The target is the putative host cell surface-exposed lipoprotein Ltp-like HTH region domain-containing protein.

Target sequence: MQPGSTVSQRNAVRSAEQYLDYSAFSRQGLIEQLEYEGFSTADATFAVDTITVDWNAQAAKAAKAYLDYSAFSRSGLIEQLEYEGYTPAQAAYGAAAAGL

Starting nanobody, numbered sequentially along the chain: QVQLVESGGGLVQAGGSLRLSCAASGFTFSDYTMAWFRRAPGKEREFVAAIDRPRGITYYTDSVKGRFTISRDHAKNTVSLQMNSLRPEDTAVYYCAALRNSMFRELLVRYWGQGTRVTVSA

Computed backbone of the complex, before any changes:
Amino acid sequence: MQPGSTVSQRNAVRSAEQYLDYSAFSRQGLIEQLEYEGFSTADATFAVDTITVDWNAQAAKAAKAYLDYSAFSRSGLIEQLEYEGYTPAQAAYGAAAAGL
Amino acid sequence: QVQLVESGGGLVQAGGSLRLSCAASGFTFSDYTMAWFRRAPGKEREFVAAIDRPRGITYYTDSVKGRFTISRDHAKNTVSLQMNSLRPEDTAVYYCAALRNSMFRELLVRYWGQGTRVTVSA
Repeated sequence: MQPGSTVSQRNAVRSAEQYLDYSAFSRQGLIEQLEYEGFSTADATFAVDTITVDWNAQAAKAAKAYLDYSAFSRSGLIEQLEYEGYTPAQAAYGAAAAGL
Repeated sequence: QVQLVESGGGLVQAGGSLRLSCAASGFTFSDYTMAWFRRAPGKEREFVAAIDRPRGITYYTDSVKGRFTISRDHAKNTVSLQMNSLRPEDTAVYYCAALRNSMFRELLVRYWGQGTRVTVSA
């Protein structure tokens, strides 16, 4: 727990962790999900940047999920992951991890 | 006000076809992945099909691949689900959904329709 955190900040951290347990997210996608739930941009950003996340692993999880539902070329999958907010390096990692 | 209004449900014999439609209003339709979920009696709501925003790529759960086709019409702000070769196991309430995440999970849905019932008789 971060010293001096507010109740709202602690709730945002808890929510971010619950979402990551539930699904894969890019950093920006998780911030946006928290904002949609009503957290301020500041609290959502605080929460996502406070928790430790392996964003390459998130990209890999997302890439595998995409391939479970549809076919992609490597470049198409990378483009889709970048659209979700993964960085180019994360998207490339994810595609490679999924076998592309 | 955001609205997703489903239509086209009904009773159909096994092997038959139905086309579901969902009219969307109150949000920027082109910014969302549109999807169909369903809830069978006694089961949790599950993903059926989606059509994404960047390129219109379609996604299907394994049990409906080759039988169901999702499409969207940007001019009419509608998404449709053509359901062919229906089976009794397809009996469910079908929900239109709008989401911004590629993981087609119930808790990530931003807007839900009220549902349309599909019953497939043996």

All structures and binding outcomes here are computed predictions, not measurements.

## Round 1: R110Q

Binder R110, in the CDR3 loop, rests against target Y36 and hydrogen-bonds to it through the backbone. What happens when R110Q removes its charge?

Result: The change is predicted to be harmless, but brings no gain and is not kept. Q110 makes both contacts with Y36, which suggests that neither needs a positive charge.

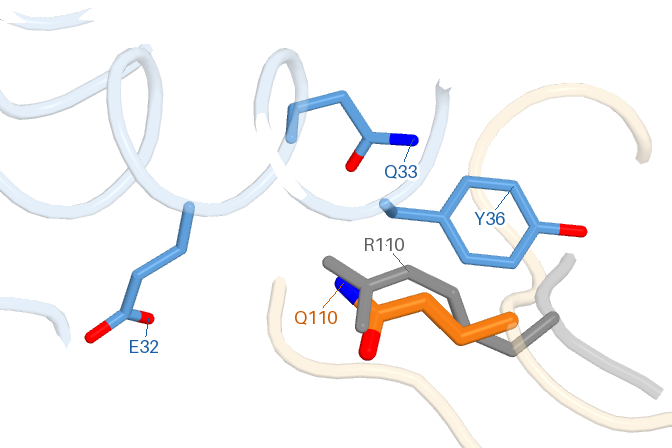
R110Q near target E32, Q33 and Y36, with the old side chain gray, the new one orange and target residues blue. Each close-up shows one of several predicted models, with close polar atoms joined by dashes; only those that persist from model to model count as bonds in the text.

## Round 2: L107R

Nearby, binder L107 lies against target Y22 and forms a backbone hydrogen bond with it. How does a long, charged side chain fare here, in L107R?

Result: Computed binding stays about level, and leucine remains. R107 loses the hydrogen bond but still touches Y22, while binder M103 gains contact with target K61. The hydrocarbon stem of arginine may stand in for leucine against the ring.

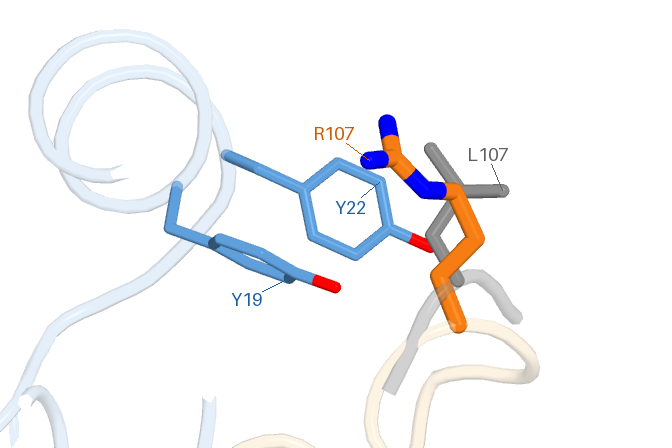
L107R beside target Y19 and Y22.

## Round 3: P54N

In the CDR2 loop, binder P54 sits against target Y83. What does P54N do by trading a rigid ring for a polar amide?

Result: Predicted affinity rises, making this the best design so far. N54 keeps the Y83 contact and adds a hydrogen bond to target Q80, and binder Y60 now bonds backbone to backbone with target Y69. The gain could come from the amide itself or from a loop that settles better without proline.

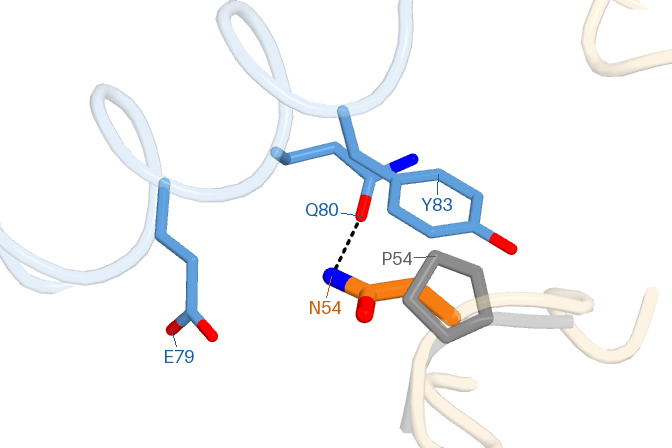
P54N with target E79, Q80 and Y83.

## Round 4: D52H + R105V

Binder D52 in CDR2 hydrogen-bonds to target Q80, and binder R105 in CDR3 leans on target Y22. What follows from altering both loops with D52H + R105V?

Result: Computed binding goes down sharply, and the pair is dropped. The binder can no longer be placed reliably on the target, so there are no new contacts to read. Histidine may crowd its site, or valine may distort CDR3, but the two effects cannot be separated.

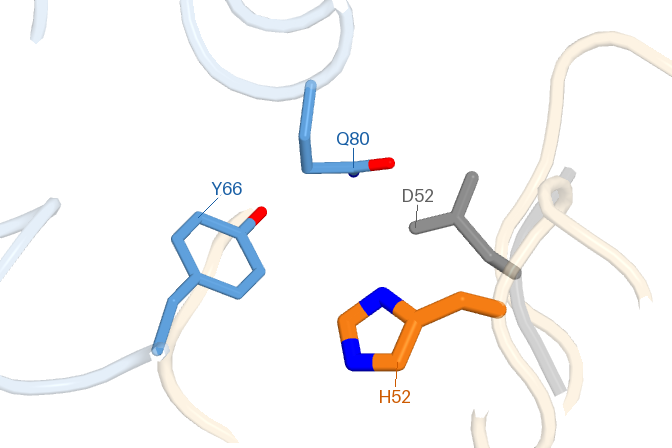
D52H near target Y66 and Q80.

## Round 5: L108I

Binder L108 in CDR3 nestles among the target's aromatic Y19, Y22 and F25. Does it matter that L108I moves the side chain's branch closer to the backbone?

Result: The variant ranks lower than the best design so far, so leucine stays. I108 touches the same rings plus target Q33, and binder N101 gains a hydrogen bond to the backbone of target A24. These contacts do not explain the loss, though isoleucine's shape may fit less comfortably.

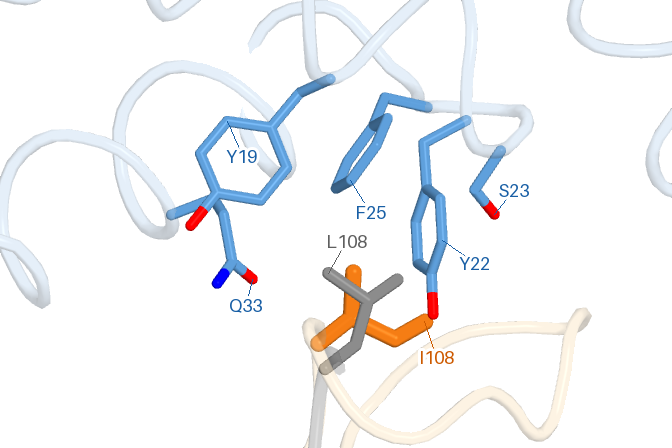
L108I among target Y19, Y22, S23, F25 and Q33.

## Round 6: R53K + Y59A

In CDR2, binder R53 touches target Y83, while binder Y59 spreads across target Y66, Y69, S70 and F72. Where does R53K + Y59A leave the design?

Result: The pair is predicted to be very harmful and is set aside. K53 still meets Y83, but A59 reaches only Y69, and binder Y60 loses its backbone bond to that residue. New contacts from binder R55 and N101 do not compensate. Removing a ring from an aromatic patch is the likelier cause, although it is not tested alone.

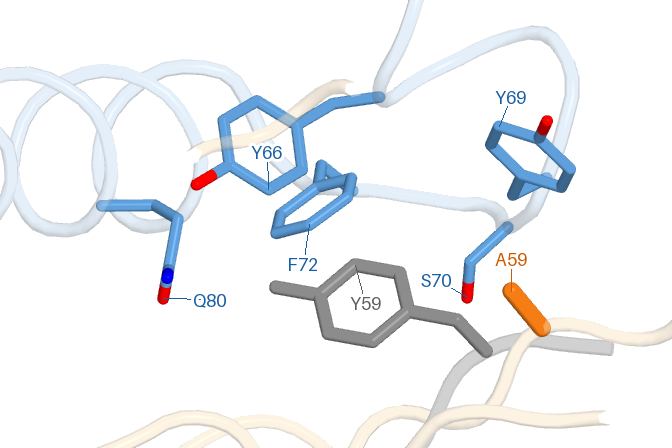
Y59A facing target Y66, Y69, S70, F72 and Q80.

## Round 7: R100N + N101K

Binder R100 forms a salt bridge with target E32, and its CDR3 neighbor N101 only grazes target E84. What if R100N + N101K shifts the positive charge along by one position?

Result: Predicted affinity is about the same, and neither change is adopted. N100 has no lasting contact, but K101 takes over the salt bridge and touches target G29. Binder R53 also gains a hydrogen bond to target Y83. It appears that E32 can be served from either position.

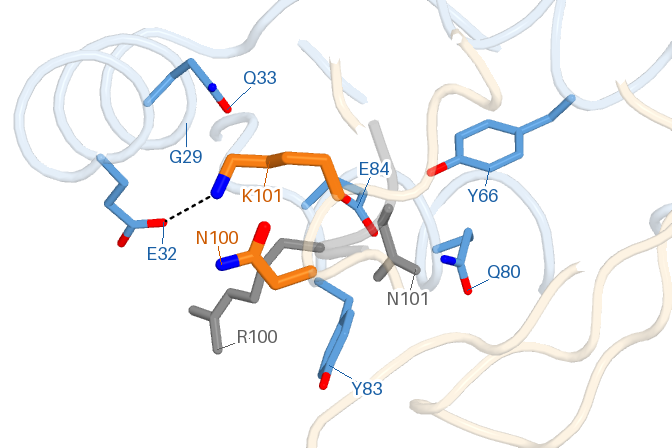
R100N + N101K with target G29, E32, Q33 and E84.

## Round 8: R100K + L107V

The best design so far still pairs binder R100 with target E32, and binder L107 with target Y22. How does R100K + L107V compare, given that each residue keeps its chemical class?

Result: Computed binding goes down, and both changes are discarded. K100 hardly reaches E32, and V107 touches Y22 without the backbone hydrogen bond. Binder N101 and L108 pick up target S23, but binder R105 leaves Y22, and binder T58 and Y60 lose their backbone bonds. Such scattered effects suggest that the whole binder shifts, and either change could be responsible.

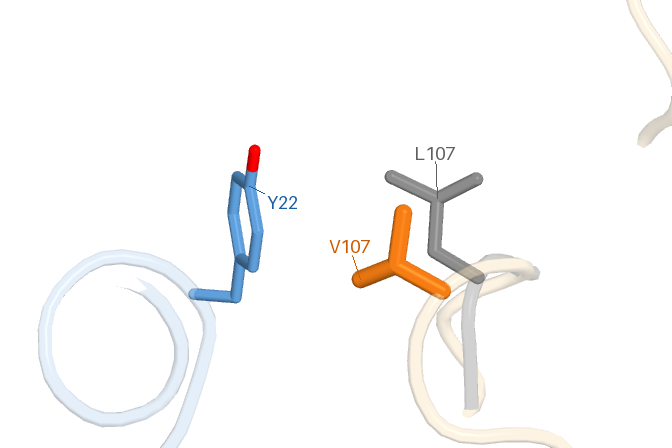
L107V beside target Y22.

## Round 9: R105I

Binder R105 lies against target Y22 without forming a salt bridge to the target. What comes of making it purely hydrophobic with R105I?

Result: The change is predicted to be harmful, so arginine stays. I105 still touches Y22, but binder L107 loses its hydrogen bond to that tyrosine and binder L108 loses contact with it. The salt bridge from binder R100 to target E32 also goes. Position 105 probably helps set the shape of CDR3.

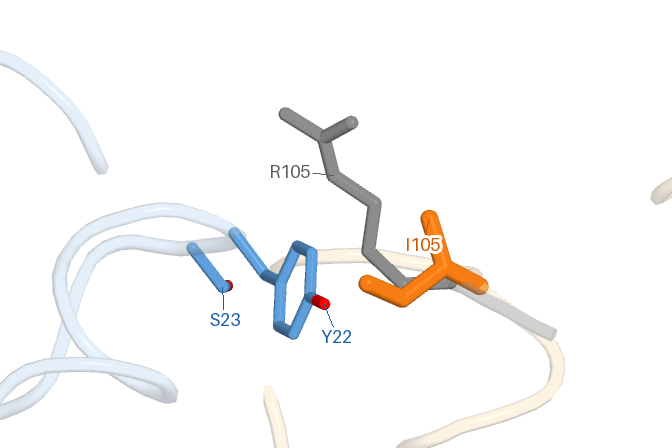
R105I next to target Y22 and S23.

## Round 10: R53I

Back in CDR2, binder R53 rests on target Y83. How does the same substitution play out here, as R53I?

Result: This variant ranks higher and becomes the best design so far. I53 makes no stable contact with the target. Instead, binder R55 now hydrogen-bonds to target Q80 and lies against Y83, while binder D52 and N54 give up their bonds to Q80 and N54 leaves Y83. The benefit seems indirect, perhaps a rearrangement that lets R55 take over this patch.

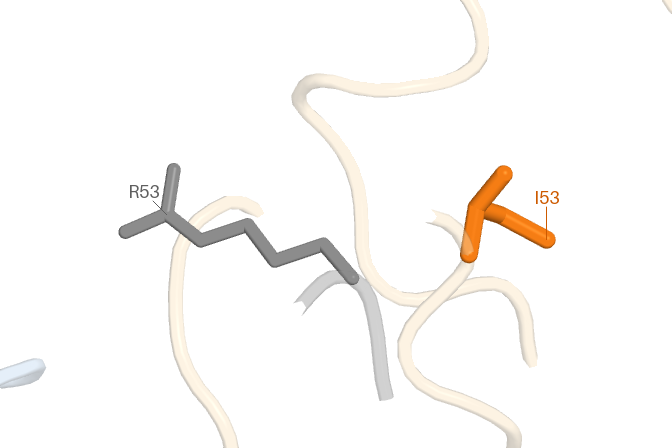
R53I, with the previous binder laid onto the new pose.

## Round 11: D52S + S102E

Binder D52 now only brushes target Y83, while binder S102 in CDR3 hydrogen-bonds to target E84 through both side chain and backbone. What is the effect of moving a negative charge between the loops with D52S + S102E?

Result: The pair is predicted to be harmless, with no gain to carry forward. S52 has no steady partner. E102 keeps the backbone bond and adds a hydrogen bond to target Q80, but brings its charge close to that of E84. Binder I53 and N54 also replace R55 at target Y83 and Q80. The gains and losses may roughly cancel.

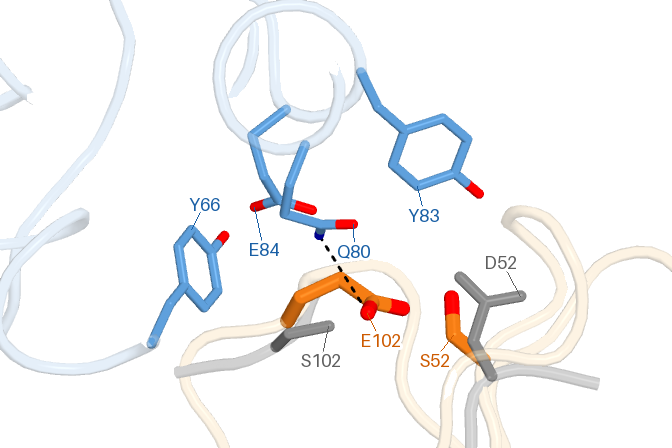
D52S + S102E with target Y66, Q80, Y83 and E84.

## Round 12: T58L + Y59W

In CDR2, the backbone of binder T58 hydrogen-bonds to target S70, and binder Y59 currently touches target Y69, S70 and F72. What does the extra bulk of T58L + Y59W do?

Result: Computed binding goes up, and both changes join the best design so far. L58 keeps the backbone bond. W59 holds the tyrosine's contacts and extends to target Y66 and Q80, while binder S102 gains a hydrogen bond to Q80. The larger ring plausibly covers the aromatic patch more fully, though L58 may also contribute.

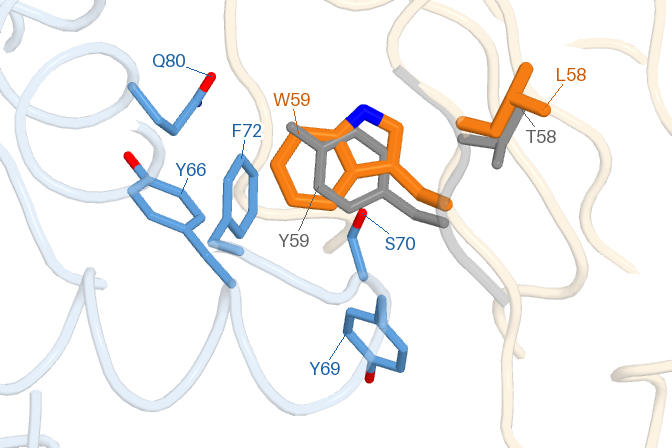
T58L + Y59W against target Y66, Y69, S70, F72 and Q80.

## Round 13: M103Q

Binder M103 in CDR3 lies on a target helix at A62, A65 and Y66. How does this surface respond to M103Q, a polar side chain of similar length?

Result: Predicted affinity falls, and methionine is retained. Q103 leaves those residues and hydrogen-bonds to target S23 and the backbone of A24. Polar groups must shed water to pair up, so the new bonds probably do not repay the lost hydrophobic contact.

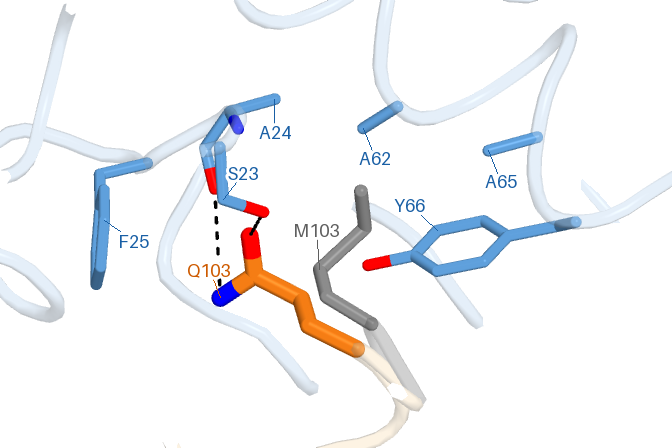
M103Q with target S23, A24, A62, A65 and Y66.

## Round 14: L107I

Binder L107 still presses on target Y22 and bonds to it through the backbone. What should we expect from its isomer, in L107I?

Result: The variant ranks far lower and is rejected. No dependable bound structure emerges, so the reason must be inferred from the other variants. Isoleucine branches at the beta carbon, like the valine in round 8, whereas leucine and the tolerated arginine do not. Branching so near the backbone may hinder the conformation this loop needs.

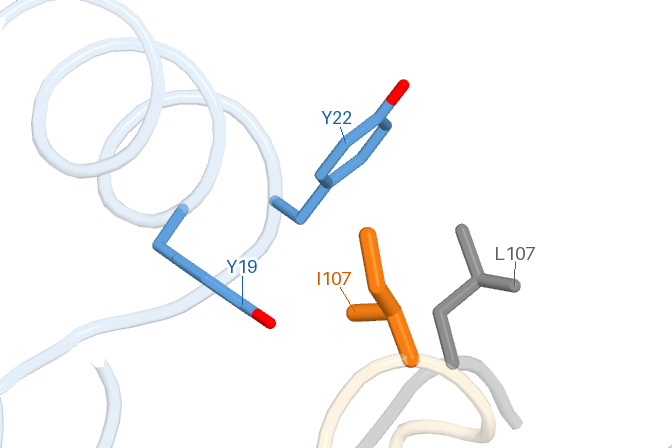
L107I near target Y19 and Y22.

## Round 15: W59F + R110N

Binder W59 covers target Y66, Y69, S70, F72 and Q80, and binder R110 touches target Y36. How do the smaller side chains of W59F + R110N perform?

Result: Predicted affinity falls steeply, and neither change is kept. N110 touches Y36 and adds a backbone hydrogen bond to it. F59 retains the aromatic contacts but misses Q80, and binder S102 loses its bond to Q80 too. Since position 110 tolerated glutamine, the smaller ring is the stronger suspect, though these modest contact losses hardly explain so large a drop.

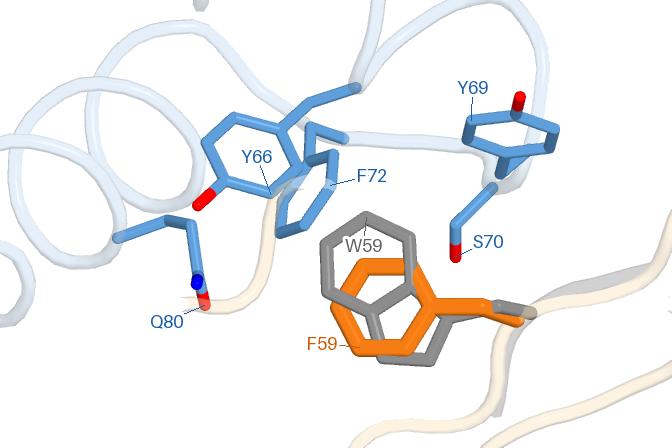
W59F with target Y66, Y69, S70, F72 and Q80.

## Round 16: W59L + N101H

Binder W59 spans that same patch, while binder N101 makes only glancing contact with target E84. What happens when W59L + N101H removes an aromatic side chain from CDR2 and adds one to CDR3?

Result: Together they are predicted to be strongly harmful, and the best design so far stands. H101 finds target F25, but L59 misses target S70 and Q80. Binder R55 and S102 lose their bonds to Q80, and binder D52 takes it up, coming near the like charge of E84. This again fits a need for a broad ring at 59, although H101 may share the blame.

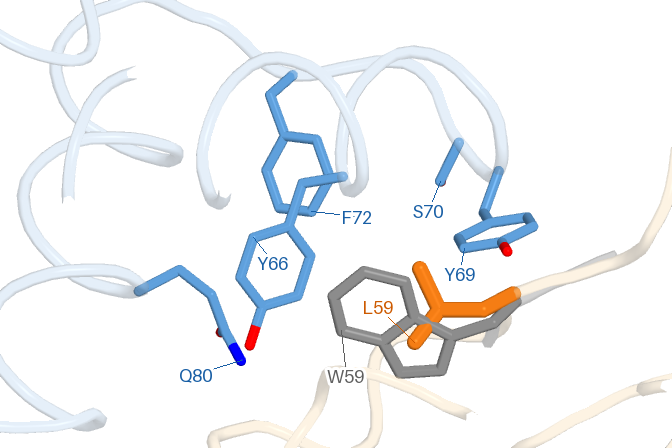
W59L opposite target Y66, Y69, S70, F72 and Q80.

## Round 17: S102Y + F104M

In CDR3, binder S102 touches target Y66 and hydrogen-bonds to target Q80 and E84, while binder F104 lies against target Y69. Which way does S102Y + F104M move the prediction?

Result: Computed binding goes down, so the pair is left behind. Y102 contacts target Y66, Y83 and E84 and keeps the backbone bond, but serine's side-chain hydrogen bonds are gone. M104 still meets Y69, and binder M103 trades target Y66 for A24. The cost may lie in the lost polar bonds, the lost ring at 104, or both.

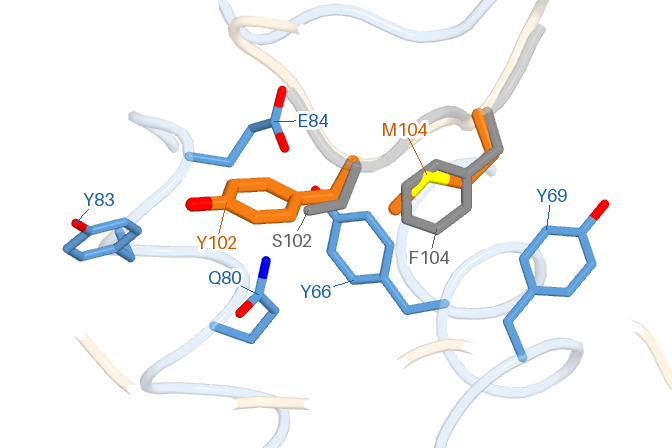
S102Y + F104M among target Y66, Y69, Q80, Y83 and E84.

## Round 18: R55P

Binder R55 in CDR2 hydrogen-bonds to target Q80 and lies along target Y83. What does stiffening the loop with R55P do?

Result: The design ranks far lower, with no trustworthy placement on the target, and arginine stays. Proline cannot supply that side-chain hydrogen bond and also restricts the backbone. Either property could account for the loss.

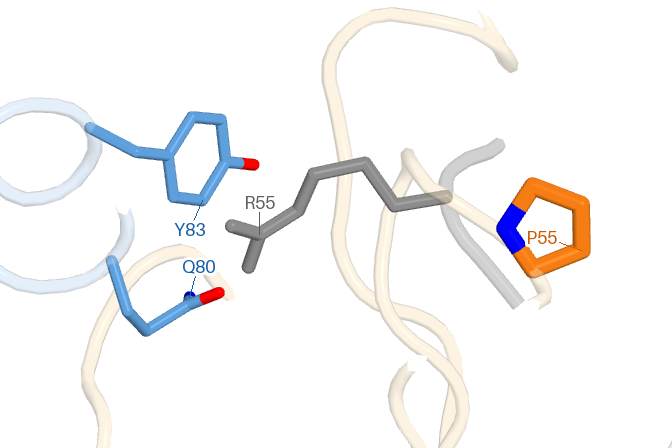
R55P beside target Q80 and Y83.

## Round 19: M103V + F104M

Binder M103 contacts target A62, A65 and Y66, and binder F104 continues along the helix to target Y69. How does M103V + F104M fare, keeping both hydrophobic but altering their shapes?

Result: Predicted affinity falls a long way, and the pair is not adopted. The modelled complex is too uncertain to assign contacts. Valine may be too short to replace methionine, but F104M also appears in the lower-ranked pair of round 17, so neither change can be singled out.

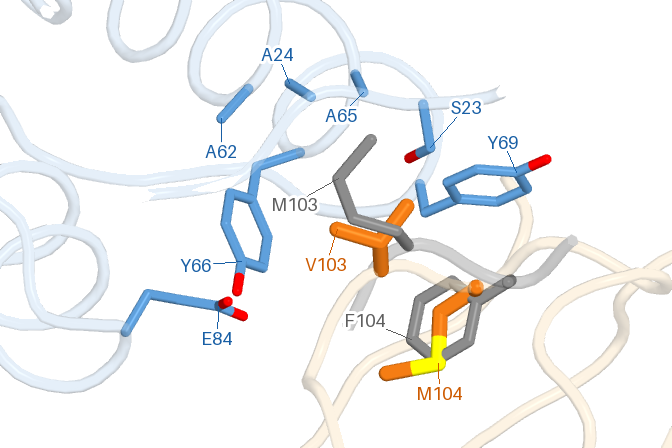
M103V + F104M with target A62, A65, Y66 and Y69.

## What the predictions favor

The best design overall carries P54N + R53I + T58L + Y59W, all in CDR2, and ranks far higher than the starting nanobody in predicted binding.

Final sequence: QVQLVESGGGLVQAGGSLRLSCAASGFTFSDYTMAWFRRAPGKEREFVAAIDINRGILWYTDSVKGRFTISRDHAKNTVSLQMNSLRPEDTAVYYCAALRNSMFRELLVRYWGQGTRVTVSA

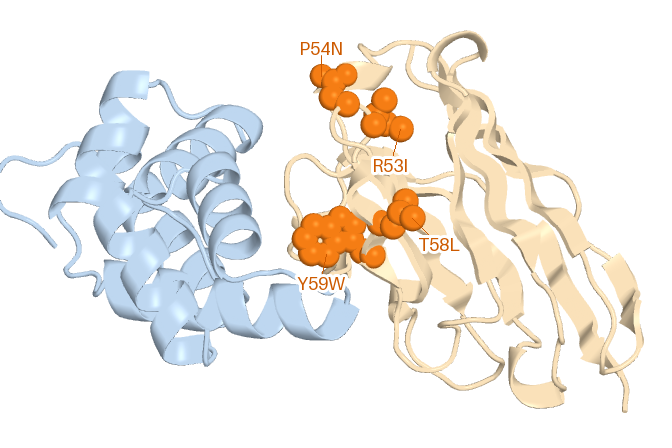
The final complex, with the target pale blue, the binder pale orange and the side chains that differ from the start as orange spheres.

The predictions favor a binder that covers the target's exposed aromatic rings and supplies hydrogen bonds at their edges. Around target Y66, Y69 and F72, that means a broad aromatic side chain at binder position 59, best of all tryptophan alongside L58. Every variant that shrinks position 59 ranks far lower, though each carries a second change. Binder F47, T61 and F104 gather around target Y69, the backbones of binder L58 and Y60 add hydrogen bonds, and the neighboring alanines suit the long, nonpolar binder M103.

Near target Q80, Y83 and E84, the favored arrangement has arginine at binder position 55 and a small hydrogen-bonding serine at 102. Isoleucine is preferred to arginine at 53, apparently for its effect on the loop, and proline is best avoided at 54 and 55.

Around target Y19, Y22 and F25, the predictions favor binder R105, L107 and L108. Beta-branched side chains are the ones to avoid here, since isoleucine at any of these positions lowers computed binding. Charge appears more negotiable: binder position 107 accepts arginine, 110 accepts glutamine, and the partner for target E32 can sit at either 100 or 101.